The binder covers a helical face of FliS, the bacterial chaperone that holds flagellin subunits before they are exported. This face carries a lot of charge. Arg30, Arg36, Arg105 and Arg111 sit among the acids Asp26, Glu33, Glu40, Glu112 and Asp119, while Leu22, Ile29, Leu104 and Met118 offer greasy patches between them. A binder here has to satisfy charges and cover hydrophobic surface at the same time.

The target, FliS: MDQKTAYLRTQIMTARPEQLTLMLLDGAIRFSERGRACIEAKNFEGSYNALQRAENIVLELVSSLRPEDAPDICRRQAGLYMFVYGKLVEANMRRDVAALNDALRILGILRETWVMLMDQLQDQPAESRQHDQPVLSETGGRVSIQG

The binder is an antibody Fv, a heavy and a light variable domain, marked H: and L: below. Residues are numbered sequentially along each chain.

The starting design: VH: EVQLVESGGGLIQPGGSLRLSCAASGLIVSYSWMSWVRQAPGKGLEWVSVIYTGGDTDYADSVKGRFTISRDNSKNTLYLQMNSLRAEDTAVYYCARQLWRLDSWGQGTLVTVSS VL: DIQMTQSPSSLSASVGDRVTITCQASQDISYFLNWYQQKPGKAPKLLIYDATKLQTGVPSRFSGSGSGTDFTFTISSLQPEDIATYYCQQAYSSSATFGQGTRLEIK

The two are predicted to dock like this:
Amino acid sequence: MDQKTAYLRTQIMTARPEQLTLMLLDGAIRFSERGRACIEAKNFEGSYNALQRAENIVLELVSSLRPEDAPDICRRQAGLYMFVYGKLVEANMRRDVAALNDALRILGILRETWVMLMDQLQDQPAESRQHDQPVLSETGGRVSIQG
Amino acid sequence: EVQLVESGGGLIQPGGSLRLSCAASGLIVSYSWMSWVRQAPGKGLEWVSVIYTGGDTDYADSVKGRFTISRDNSKNTLYLQMNSLRAEDTAVYYCARQLWRLDSWGQGTLVTVSS
Amino acid sequence: DIQMTQSPSSLSASVGDRVTITCQASQDISYFLNWYQQKPGKAPKLLIYDATKLQTGVPSRFSGSGSGTDFTFTISSLQPEDIATYYCQQAYSSSATFGQGTRLEIK
């Protein structure tokens, strides 16, 4: 494991749950953008590797959902993630930049929505956030607040 | 309401160093992509640098190796360390929240590099 | 890198006129294009994002269109407070490249 990979792993292992979700969304976006740049430069090995990483990150986002705590929200989020996954796979298989731009649009919306929800929680009274099940968090393992 | 307030600009000689600060309220700096954009007097906007949520960074070629973007999450503050300053670095420096669009901007701080 | 070219560099128009500014990208950037207004002595302000979407609080006289390489920004009926420099910005890559700007004046 090189030093850069070890450093990144340490950041992931110590991040708070809401930060972990943002880091995963950012990673999916950044690897998708790298994959797009590689396709345009005809670096097809680079595009395959970058898009494979983006695909795996989206699957991690799906697997971190907690449907038992908020089934309707998780169902909608899972649908969006699976749409993104399908577009990333299509882009990877066919070198399809249009499919990749579709995936990036949805990833951006998901990230903006997550940041807006986190801003709303910061504005709520502290006791309310600690005792109530958060409507926003279905990923990163943070389903309930500490009591 | 999002507010971004830059400080630390001033007059500096070529080759000098300066650190800009951007104090944020209404957003969490560590949850956002944060960027610096500059504007030389009478000229257009030039993107300078971004720091991503995970702490990775990117820079414009014109400042690579001389400028360092960073943040202090406990103070909710973004920084730009500028070393080896040149006359062409003279500009108003803005901090902004960035993802595909720059939807929140500070009012800017002027850096003048002149002998 | 992606270069953004705006036309015209400056223009003068009368209150009530329809104003059109164009922006051309050096490559296909899909819909990843934003428009900003900067009034003298002020920070830029986002007006249009994703080529066509109006930012909250922006008057409906402002609009954007286009995709791919060619984009258009329109003010349907120019108002005195619209004196500003307007910038397009590609959002296709993380390095948010701006056009050179279009300075708009009232006759």
């Amino acid at each position: 494991m090189d030093q850069k990979t070890a450093y990144l792993r340490t950041q992931i292992m110590t991040a708070r749950p809401e930060q972990l979700t943002l880091m995963l969304l950012d990673g999916a976006i950044r690897f998708s953008e790298r994959g797009r740049a590689c396709i345009e430069a005809k670096n097809f090995e680079g595009s395959y590797n970058a898009l494979q990483r983006a695909e795996n990150i989206v699957l991690e986002l799906v697997s971190s959902l907690r449907p038992e705590d908020a089934p309707d929200i998780c169902r909608r989020q899972a649908g969006l993630y699976m749409f993104v996954y399908g577009k990333l796979v299509e882009a990877n298989m066919r070198r399809d930049v249009a499919a990749l731009n579709d995936a990036l649009r949805i990833l951006g919306i998901l990230r903006e929505t997550w940041v807006m929800l986190m801003d709303q929680l910061q504005d709520q009274p502290a006791e309310s956030r600690q005792h109530d099940q958060p409507v926003l968090s279905e990923t990163g393992g943070r389903v309930s607040i500490q009591g | 309401e999002v507010q971004l307030v830059e400080s630390g600009g001033g007059l500096i000689q070529p080759g000098g160093s300066l650190r800009l600060s951007c104090a944020a309220s209404g957003l969490i700096v560590s949850y956002s992509w944060m960027s610096w954009v500059r504007q030389a007097p009478g000229k257009g906007l030039e993107w300078v640098s971004v720091i991503y949520t995970g702490g990775d960074t990117d820079y414009a070629d014109s400042v690579k190796g001389r400028f360092t973007i960073s943040r202090d999450n406990s103070k909710n503050t973004l920084y730009l360390q500028m070393n080896s300053l040149r006359a062409e670095d003279t500009a108003v420096y803005y901090c902004a929240r960035q993802l595909w669009r720059l939807d929140s901007w500070g009012q800017g701080t002027l850096v003048t590099v002149s002998s | 890198d992606i270069q953004m070219t705006q036309s015209p560099s400056s223009l003068s128009a009368s209150v009530g006129d329809r104003v059109t500014i164009t922006c051309q990208a050096s490559q296909d950037i899909s819909y990843f294009l934003n428009w900003y207004q900067q009034k003298p002595g002020k920070a830029p302000k986002l007006l249009i994002y994703d080529a066509t979407k109006l930012q909250t609080g922006v008057p409906s006289r402002f609009s954007g269109s286009g995709s791919g390489t060619d984009f258009t920004f329109t003010i349907s009926s120019l108002q005195p407070e619209d004196i500003a420099t307007y910038y397009c910005q590609q959002a296709y890559s993380s390095s948010a490249t701006f056009g050179q700007g279009t300075r708009l004046e009232i006759k």

In the starting model, the heavy chain did most of the work. H:Trp33 and H:Thr53 met FliS Asp26, H:Asp56 paired with FliS Arg30, and H:Trp100 lay over FliS Ile29, Leu104 and Gly108. The light chain reached FliS Arg36, Glu40, Asn101 and Arg105.

All the structures here are models, and all the outcomes are computational estimates from predicted interface scores; none has been measured. Each mutant was compared with the parent sequence, meaning the best design up to that point.

## L:Tyr31→Asp

This replacement, in the first light-chain loop, scored far below the parent sequence. L:Tyr31 had packed against FliS Arg105 and hydrogen-bonded to it. An aspartate could in principle have paired with that arginine, but the model did not settle on a reliable placement for the mutant, so no new contact can be read from it. One possible reason is that the small acid gave up the broad aromatic surface that had covered the arginine. The parent stayed as it was.

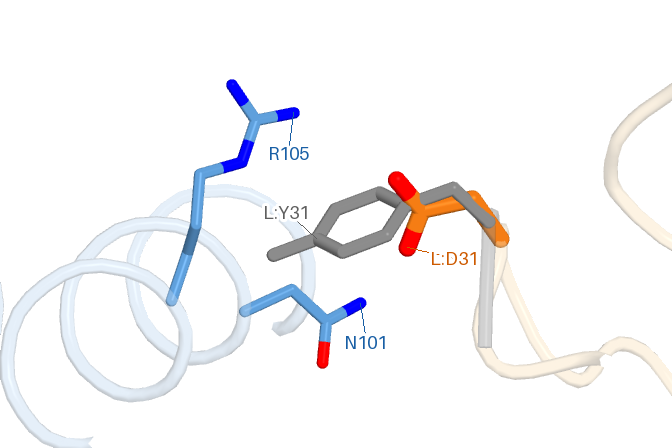
Close-up of L:Tyr31→Asp laid onto the earlier design's pose, with the old side chain in gray, the new one in orange, and FliS Asn101 and Arg105 in blue. Each close-up shows one of several predicted models, with close polar atoms joined by dashes; the text counts only contacts that most of the models share.

## H:Ser30→Lys

The modelled interface deteriorated with this mutant. H:Ser30, in the first heavy-chain loop, had made only slight contact with FliS Gln19. The longer lysine packed against that glutamine, yet elsewhere H:Asp56 lost its packing on FliS Arg30. The new lysine gained a neutral neighbor but no listed acidic partner, which may be why the extra contact did not pay. The parent kept its serine.

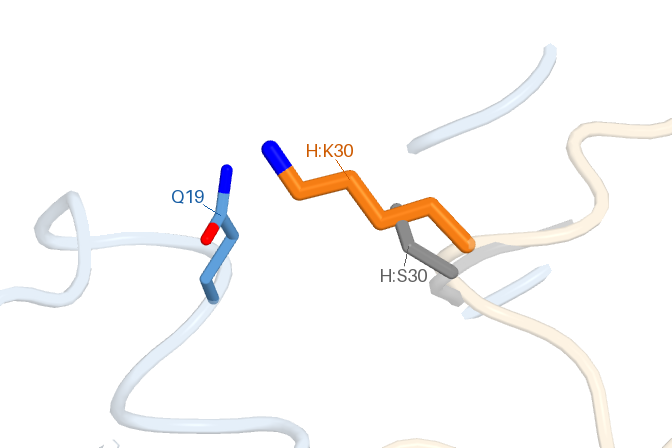
Close-up of H:Ser30→Lys beside FliS Gln19.

## H:Gly26→Thr

Here the score was about level with the parent's. H:Gly26, at the start of the first heavy-chain loop, had grazed FliS Asp119, and the threonine held no steady contact with the target. Its neighbors rearranged instead. H:Leu27 packed on FliS Gln122 as H:Ile28 let go of it, while H:Tyr31 gained FliS Val115 and a hydrogen bond to Asp119 but lost its packing on Gln19. These gains and losses may simply have offset each other. The replacement was not carried forward.

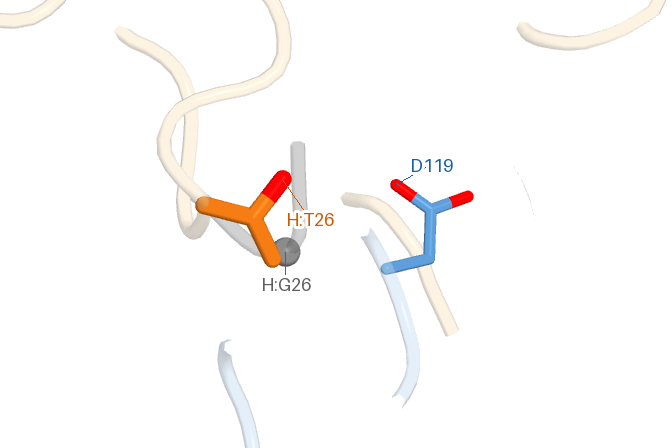
Close-up of H:Gly26→Thr near FliS Asp119, with the old binder laid onto the new pose.

## L:Ser94→Leu

This mutant was predicted to weaken binding by a large margin. L:Ser94, in the third light-chain loop, had hydrogen-bonded to FliS Glu33. Leucine has no polar group on its side chain with which to replace that bond, and it is also bulkier. The model gave no dependable pose, so what the leucine would touch is unknown. Either the lost polarity or the added size could be to blame, and this mutant alone cannot separate them. The serine remained in the parent.

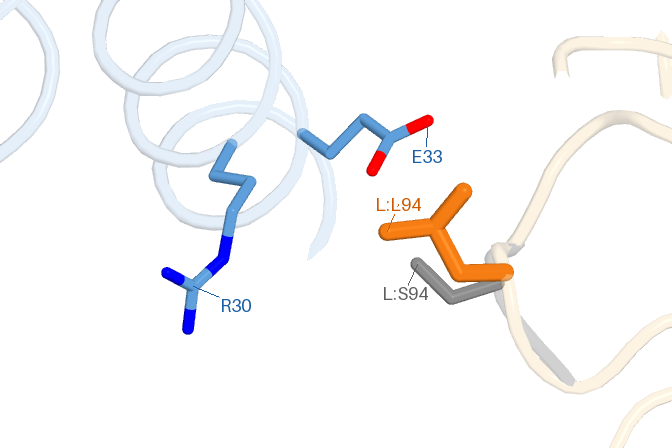
Close-up of L:Ser94→Leu laid onto the earlier design's pose, with FliS Arg30 and Glu33.

## L:Ser94→Gln

The same position was tried with a side chain that can hydrogen-bond, and the result again fell far below the parent. Glutamine could in principle have kept a bond to FliS Glu33, but once more no trustworthy placement emerged. Since the greasy leucine and the polar glutamine both fared badly, what they share is the likelier problem: both are larger than serine. That points to limited room at this spot, though without a reliable pose it remains an inference. The parent was unchanged.

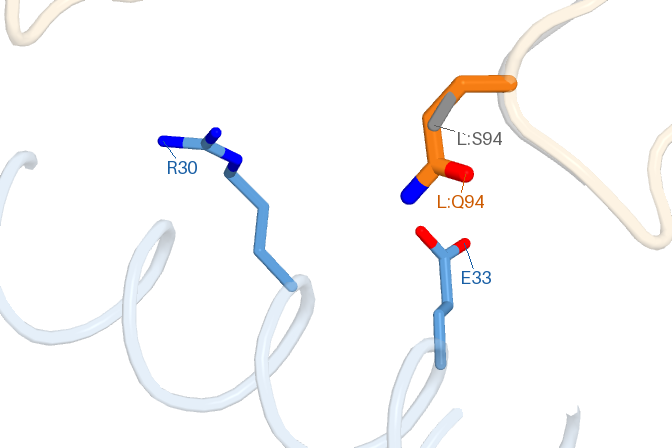
Close-up of L:Ser94→Gln laid onto the earlier design's pose, with FliS Arg30 and Glu33.

## H:Tyr31→Lys

Swapping this tyrosine for lysine left the mutant far below the parent sequence. H:Tyr31 had been a busy residue in the first heavy-chain loop. Its side chain hydrogen-bonded to FliS Arg16 and Glu18 and packed on Glu18, Gln19, Leu22 and Met118, while its backbone hydrogen-bonded to Arg111. With lysine, the model found no convincing pose. Glu18 might have welcomed a positive charge, but Arg16 and Arg111 would be expected to repel it, and the aromatic ring was gone as well. The tyrosine stayed.

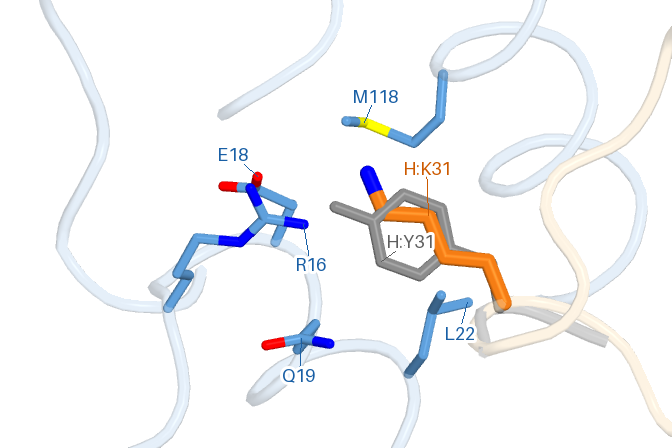
Close-up of H:Tyr31→Lys laid onto the earlier design's pose, with FliS Arg16, Glu18, Gln19, Leu22 and Met118.

## H:Ile28→Thr

The modelled interface improved with this replacement, which became part of the new parent sequence. H:Ile28, in the first heavy-chain loop, had packed against FliS Gln122. The threonine hydrogen-bonded to both Gln122 and Asp119. A greasy isoleucine has little to offer two polar residues, whereas a small hydroxyl-bearing side chain can bond with them, and that is a plausible source of the gain.

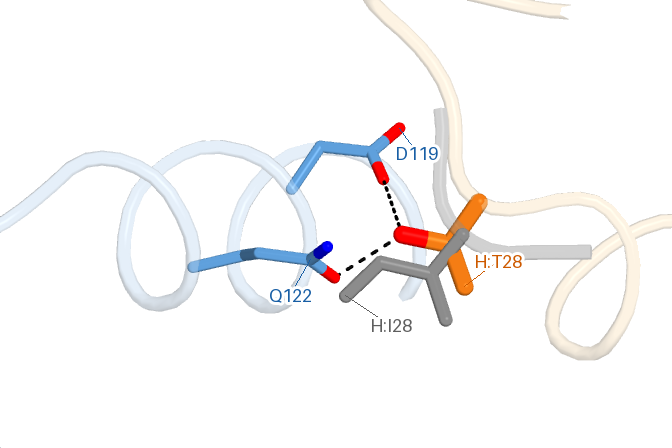
Close-up of H:Ile28→Thr beside FliS Asp119 and Gln122.

## H:Ser32→Asp

Against the new parent, this mutant scored far lower. H:Ser32 had only grazed FliS Arg111 and Val115, and the aspartate did no more. The one listed loss was elsewhere, where H:Trp100 gave up its hydrogen bond to FliS Glu33. An acid close to an arginine might have been expected to help, but no salt bridge formed. The contacts do not account for so large a drop. The serine was retained.

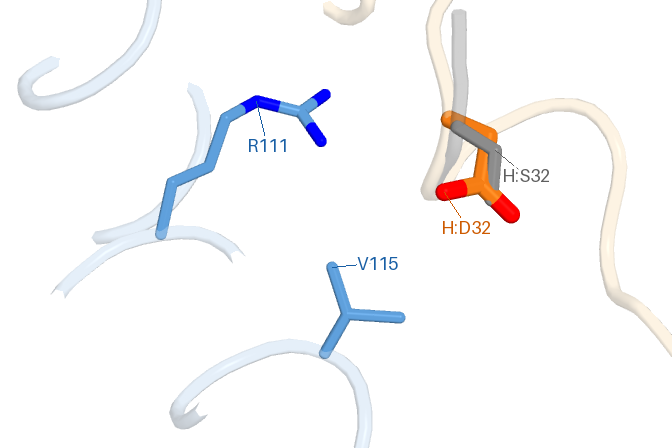
Close-up of H:Ser32→Asp near FliS Arg111 and Val115.

## H:Trp100→Leu

Despite removing a large aromatic residue, this replacement scored about the same as the parent. H:Trp100, in the third heavy-chain loop, had packed on FliS Ile29, Leu104 and Gly108 and hydrogen-bonded to Glu33. The leucine kept only the packing on Gly108. Nearby, H:Trp33 picked up packing on FliS Arg111, and H:Leu99 moved from Arg111 to Glu112. Those shifts may have made up for the lost surface. The tryptophan stayed in the parent.

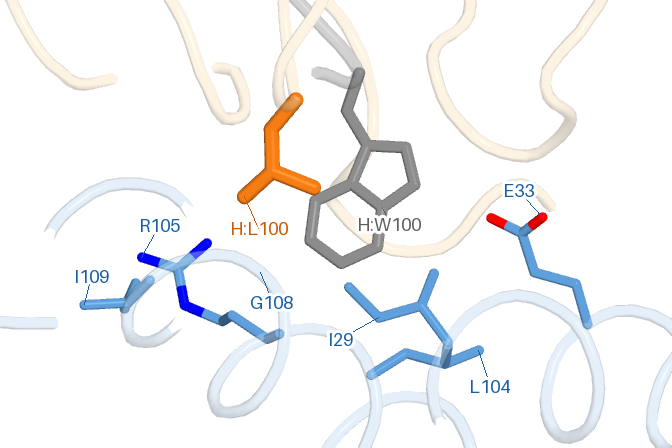
Close-up of H:Trp100→Leu with FliS Ile29, Glu33, Leu104, Arg105, Gly108 and Ile109.

## H:Leu99→Phe

This mutant scored above the parent and was carried forward, joining H:Ile28→Thr. H:Leu99, in the third heavy-chain loop, had packed only on FliS Arg111. The phenylalanine packed on Ile29, Gly108, Arg111 and Glu112. In the second heavy-chain loop, H:Tyr52 gained a hydrogen bond to FliS Arg30 and H:Asp58 a salt bridge with it, while H:Trp100 lost its packing on Ile29. The larger aromatic side chain probably helped by covering more of the helical surface.

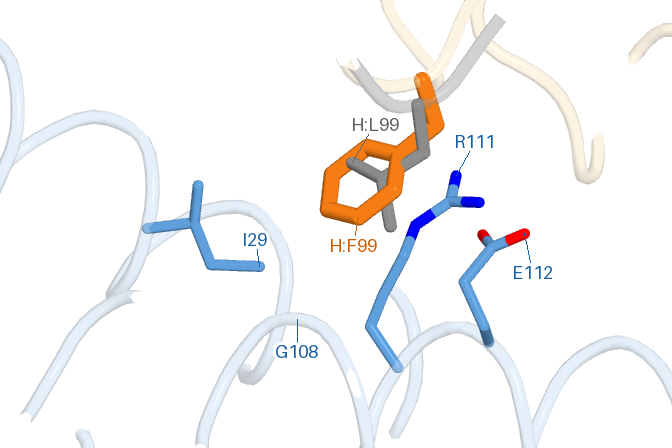
Close-up of H:Leu99→Phe with FliS Ile29, Gly108, Arg111 and Glu112.

## L:Ser30→Leu

This replacement was predicted to weaken binding. L:Ser30, in the first light-chain loop, had lightly touched FliS Asn101, and the leucine packed against it. In exchange, the side chain of L:Tyr31 lost its hydrogen bond to the backbone of Asn101, and L:Phe32 lost its packing on the same residue. Greasy contact with a polar asparagine was probably a poor trade for those two interactions. The parent kept the serine.

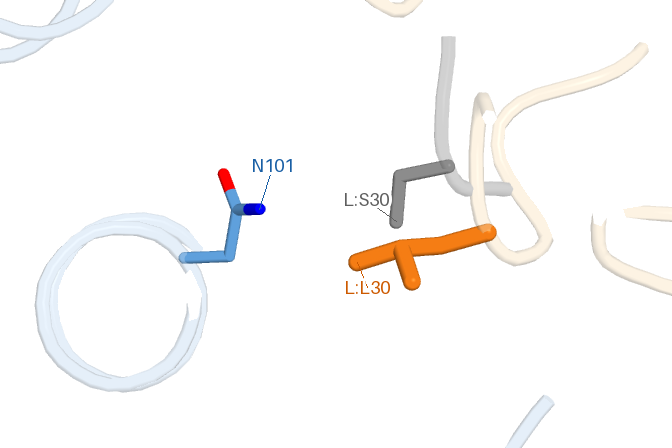
Close-up of L:Ser30→Leu beside FliS Asn101.

## H:Tyr31→Asn

Tried at the position where lysine had failed, asparagine came out about even with the parent. By this stage H:Tyr31 packed on FliS Gln19, Leu22 and Met118, with its backbone hydrogen-bonded to Arg111. The asparagine kept the backbone bond and the packing on Leu22 but lost the other two contacts. That a smaller neutral residue was tolerated suggests that lysine's charge, more than the missing ring, was the trouble earlier, although the two were tested in different parents. The tyrosine was kept.

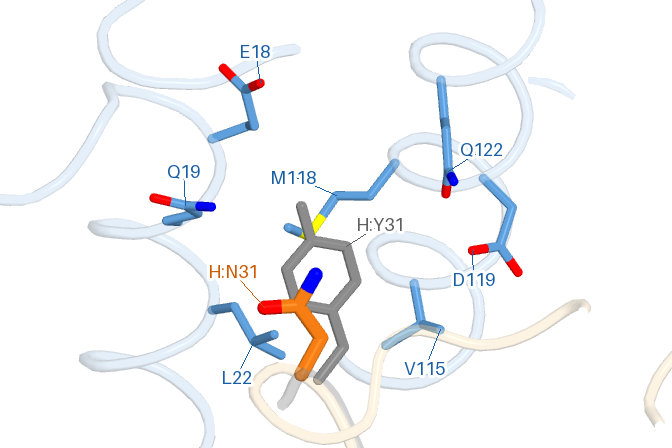
Close-up of H:Tyr31→Asn with FliS Glu18, Gln19, Leu22, Val115, Met118, Asp119 and Gln122.

## H:Asp58→Ser

Removing this acid left the mutant far below the parent. H:Asp58, in the second heavy-chain loop, had formed a salt bridge with FliS Arg30; the serine made no steady contact, and the whole binding pose shifted. H:Trp33 and H:Tyr52 turned to FliS Glu33, giving up the packing and the hydrogen bond, respectively, that they had made with Arg30. Serine carries no charge to pair with the arginine, which is the simplest explanation for the loss. The aspartate stayed.

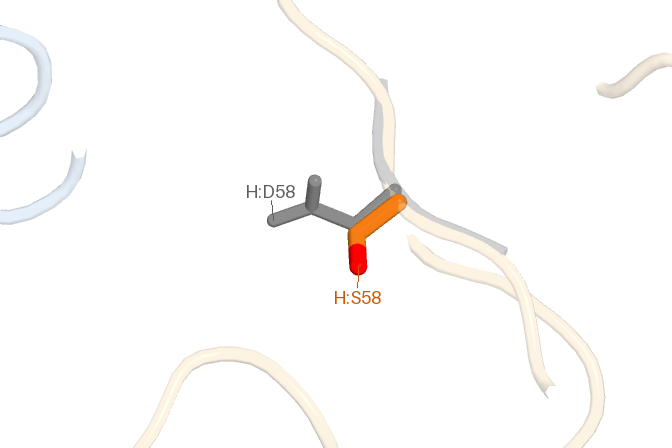
Close-up of H:Asp58→Ser with the old binder laid onto the new pose, where no target residue is close enough to be drawn.

## H:Tyr52→Trp

The larger aromatic residue scored below the parent. H:Tyr52 had both packed on FliS Arg30 and hydrogen-bonded to it; the tryptophan kept only the packing, and H:Asp58 lost its salt bridge with the same arginine. The light chain gained some contact, with L:Tyr31 packing on FliS Asn101 and L:Phe32 on Leu104. The extra bulk may have disturbed the polar grip on Arg30, at a cost those gains did not cover.

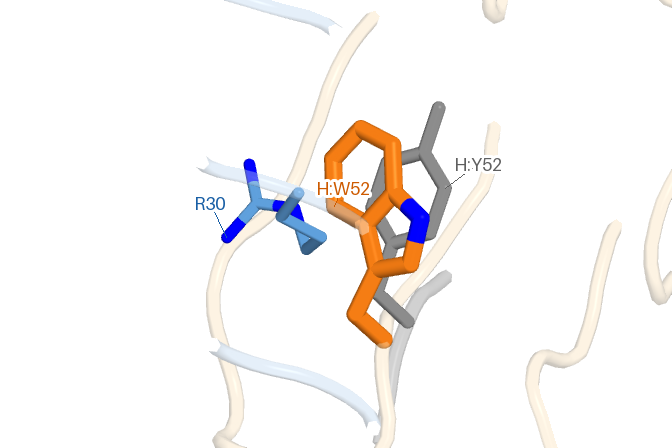
Close-up of H:Tyr52→Trp beside FliS Arg30.

## The best design

The best design was the parent carrying H:Ile28→Thr and H:Leu99→Phe, and it scored far above the starting sequence.

The final sequence: VH: EVQLVESGGGLIQPGGSLRLSCAASGLTVSYSWMSWVRQAPGKGLEWVSVIYTGGDTDYADSVKGRFTISRDNSKNTLYLQMNSLRAEDTAVYYCARQFWRLDSWGQGTLVTVSS VL: DIQMTQSPSSLSASVGDRVTITCQASQDISYFLNWYQQKPGKAPKLLIYDATKLQTGVPSRFSGSGSGTDFTFTISSLQPEDIATYYCQQAYSSSATFGQGTRLEIK

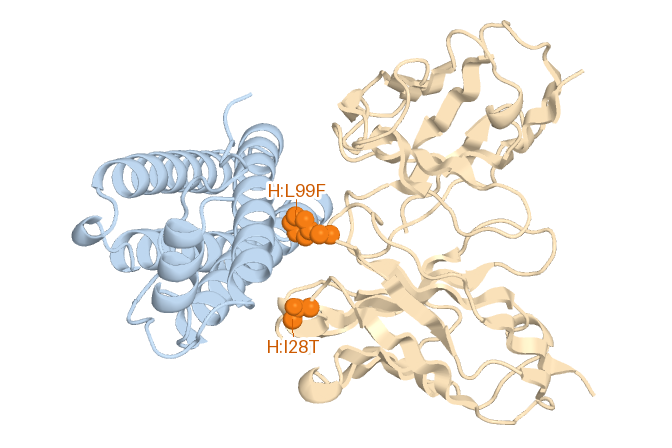
The whole final complex, with FliS in pale blue, the binder in pale orange, and the side chains that differ from the start shown as orange spheres.

## What this face of FliS wants

The predictions favor a heavy chain that holds FliS Arg30 with an acid at H:58 and a tyrosine at H:52. Serine at the first position and tryptophan at the second both cost that grip. At H:99 they favor a broad aromatic side chain over Ile29, Gly108, Arg111 and Glu112, and at H:28 a small polar one near Gln122 and Asp119.

H:31 is more forgiving: tyrosine and asparagine scored alike, but lysine, close to arginines, did badly. H:100 also tolerated leucine in place of tryptophan, at least before phenylalanine arrived at H:99.

On the light chain, the predictions favor keeping the aromatic L:Tyr31 by Arg105 and Asn101, and small serines at L:30 and L:94. Bulk is best avoided at both serine positions. New charges need care too: lysine at H:30 and aspartate at H:32 both lost ground, the latter for reasons the contacts do not show.

Some tension remains in the final model, where H:Asp103 lies near FliS Glu112 and L:Lys53 near Arg105, each pair alike in charge. Neither position was tested, so whether changing them would help is an open question.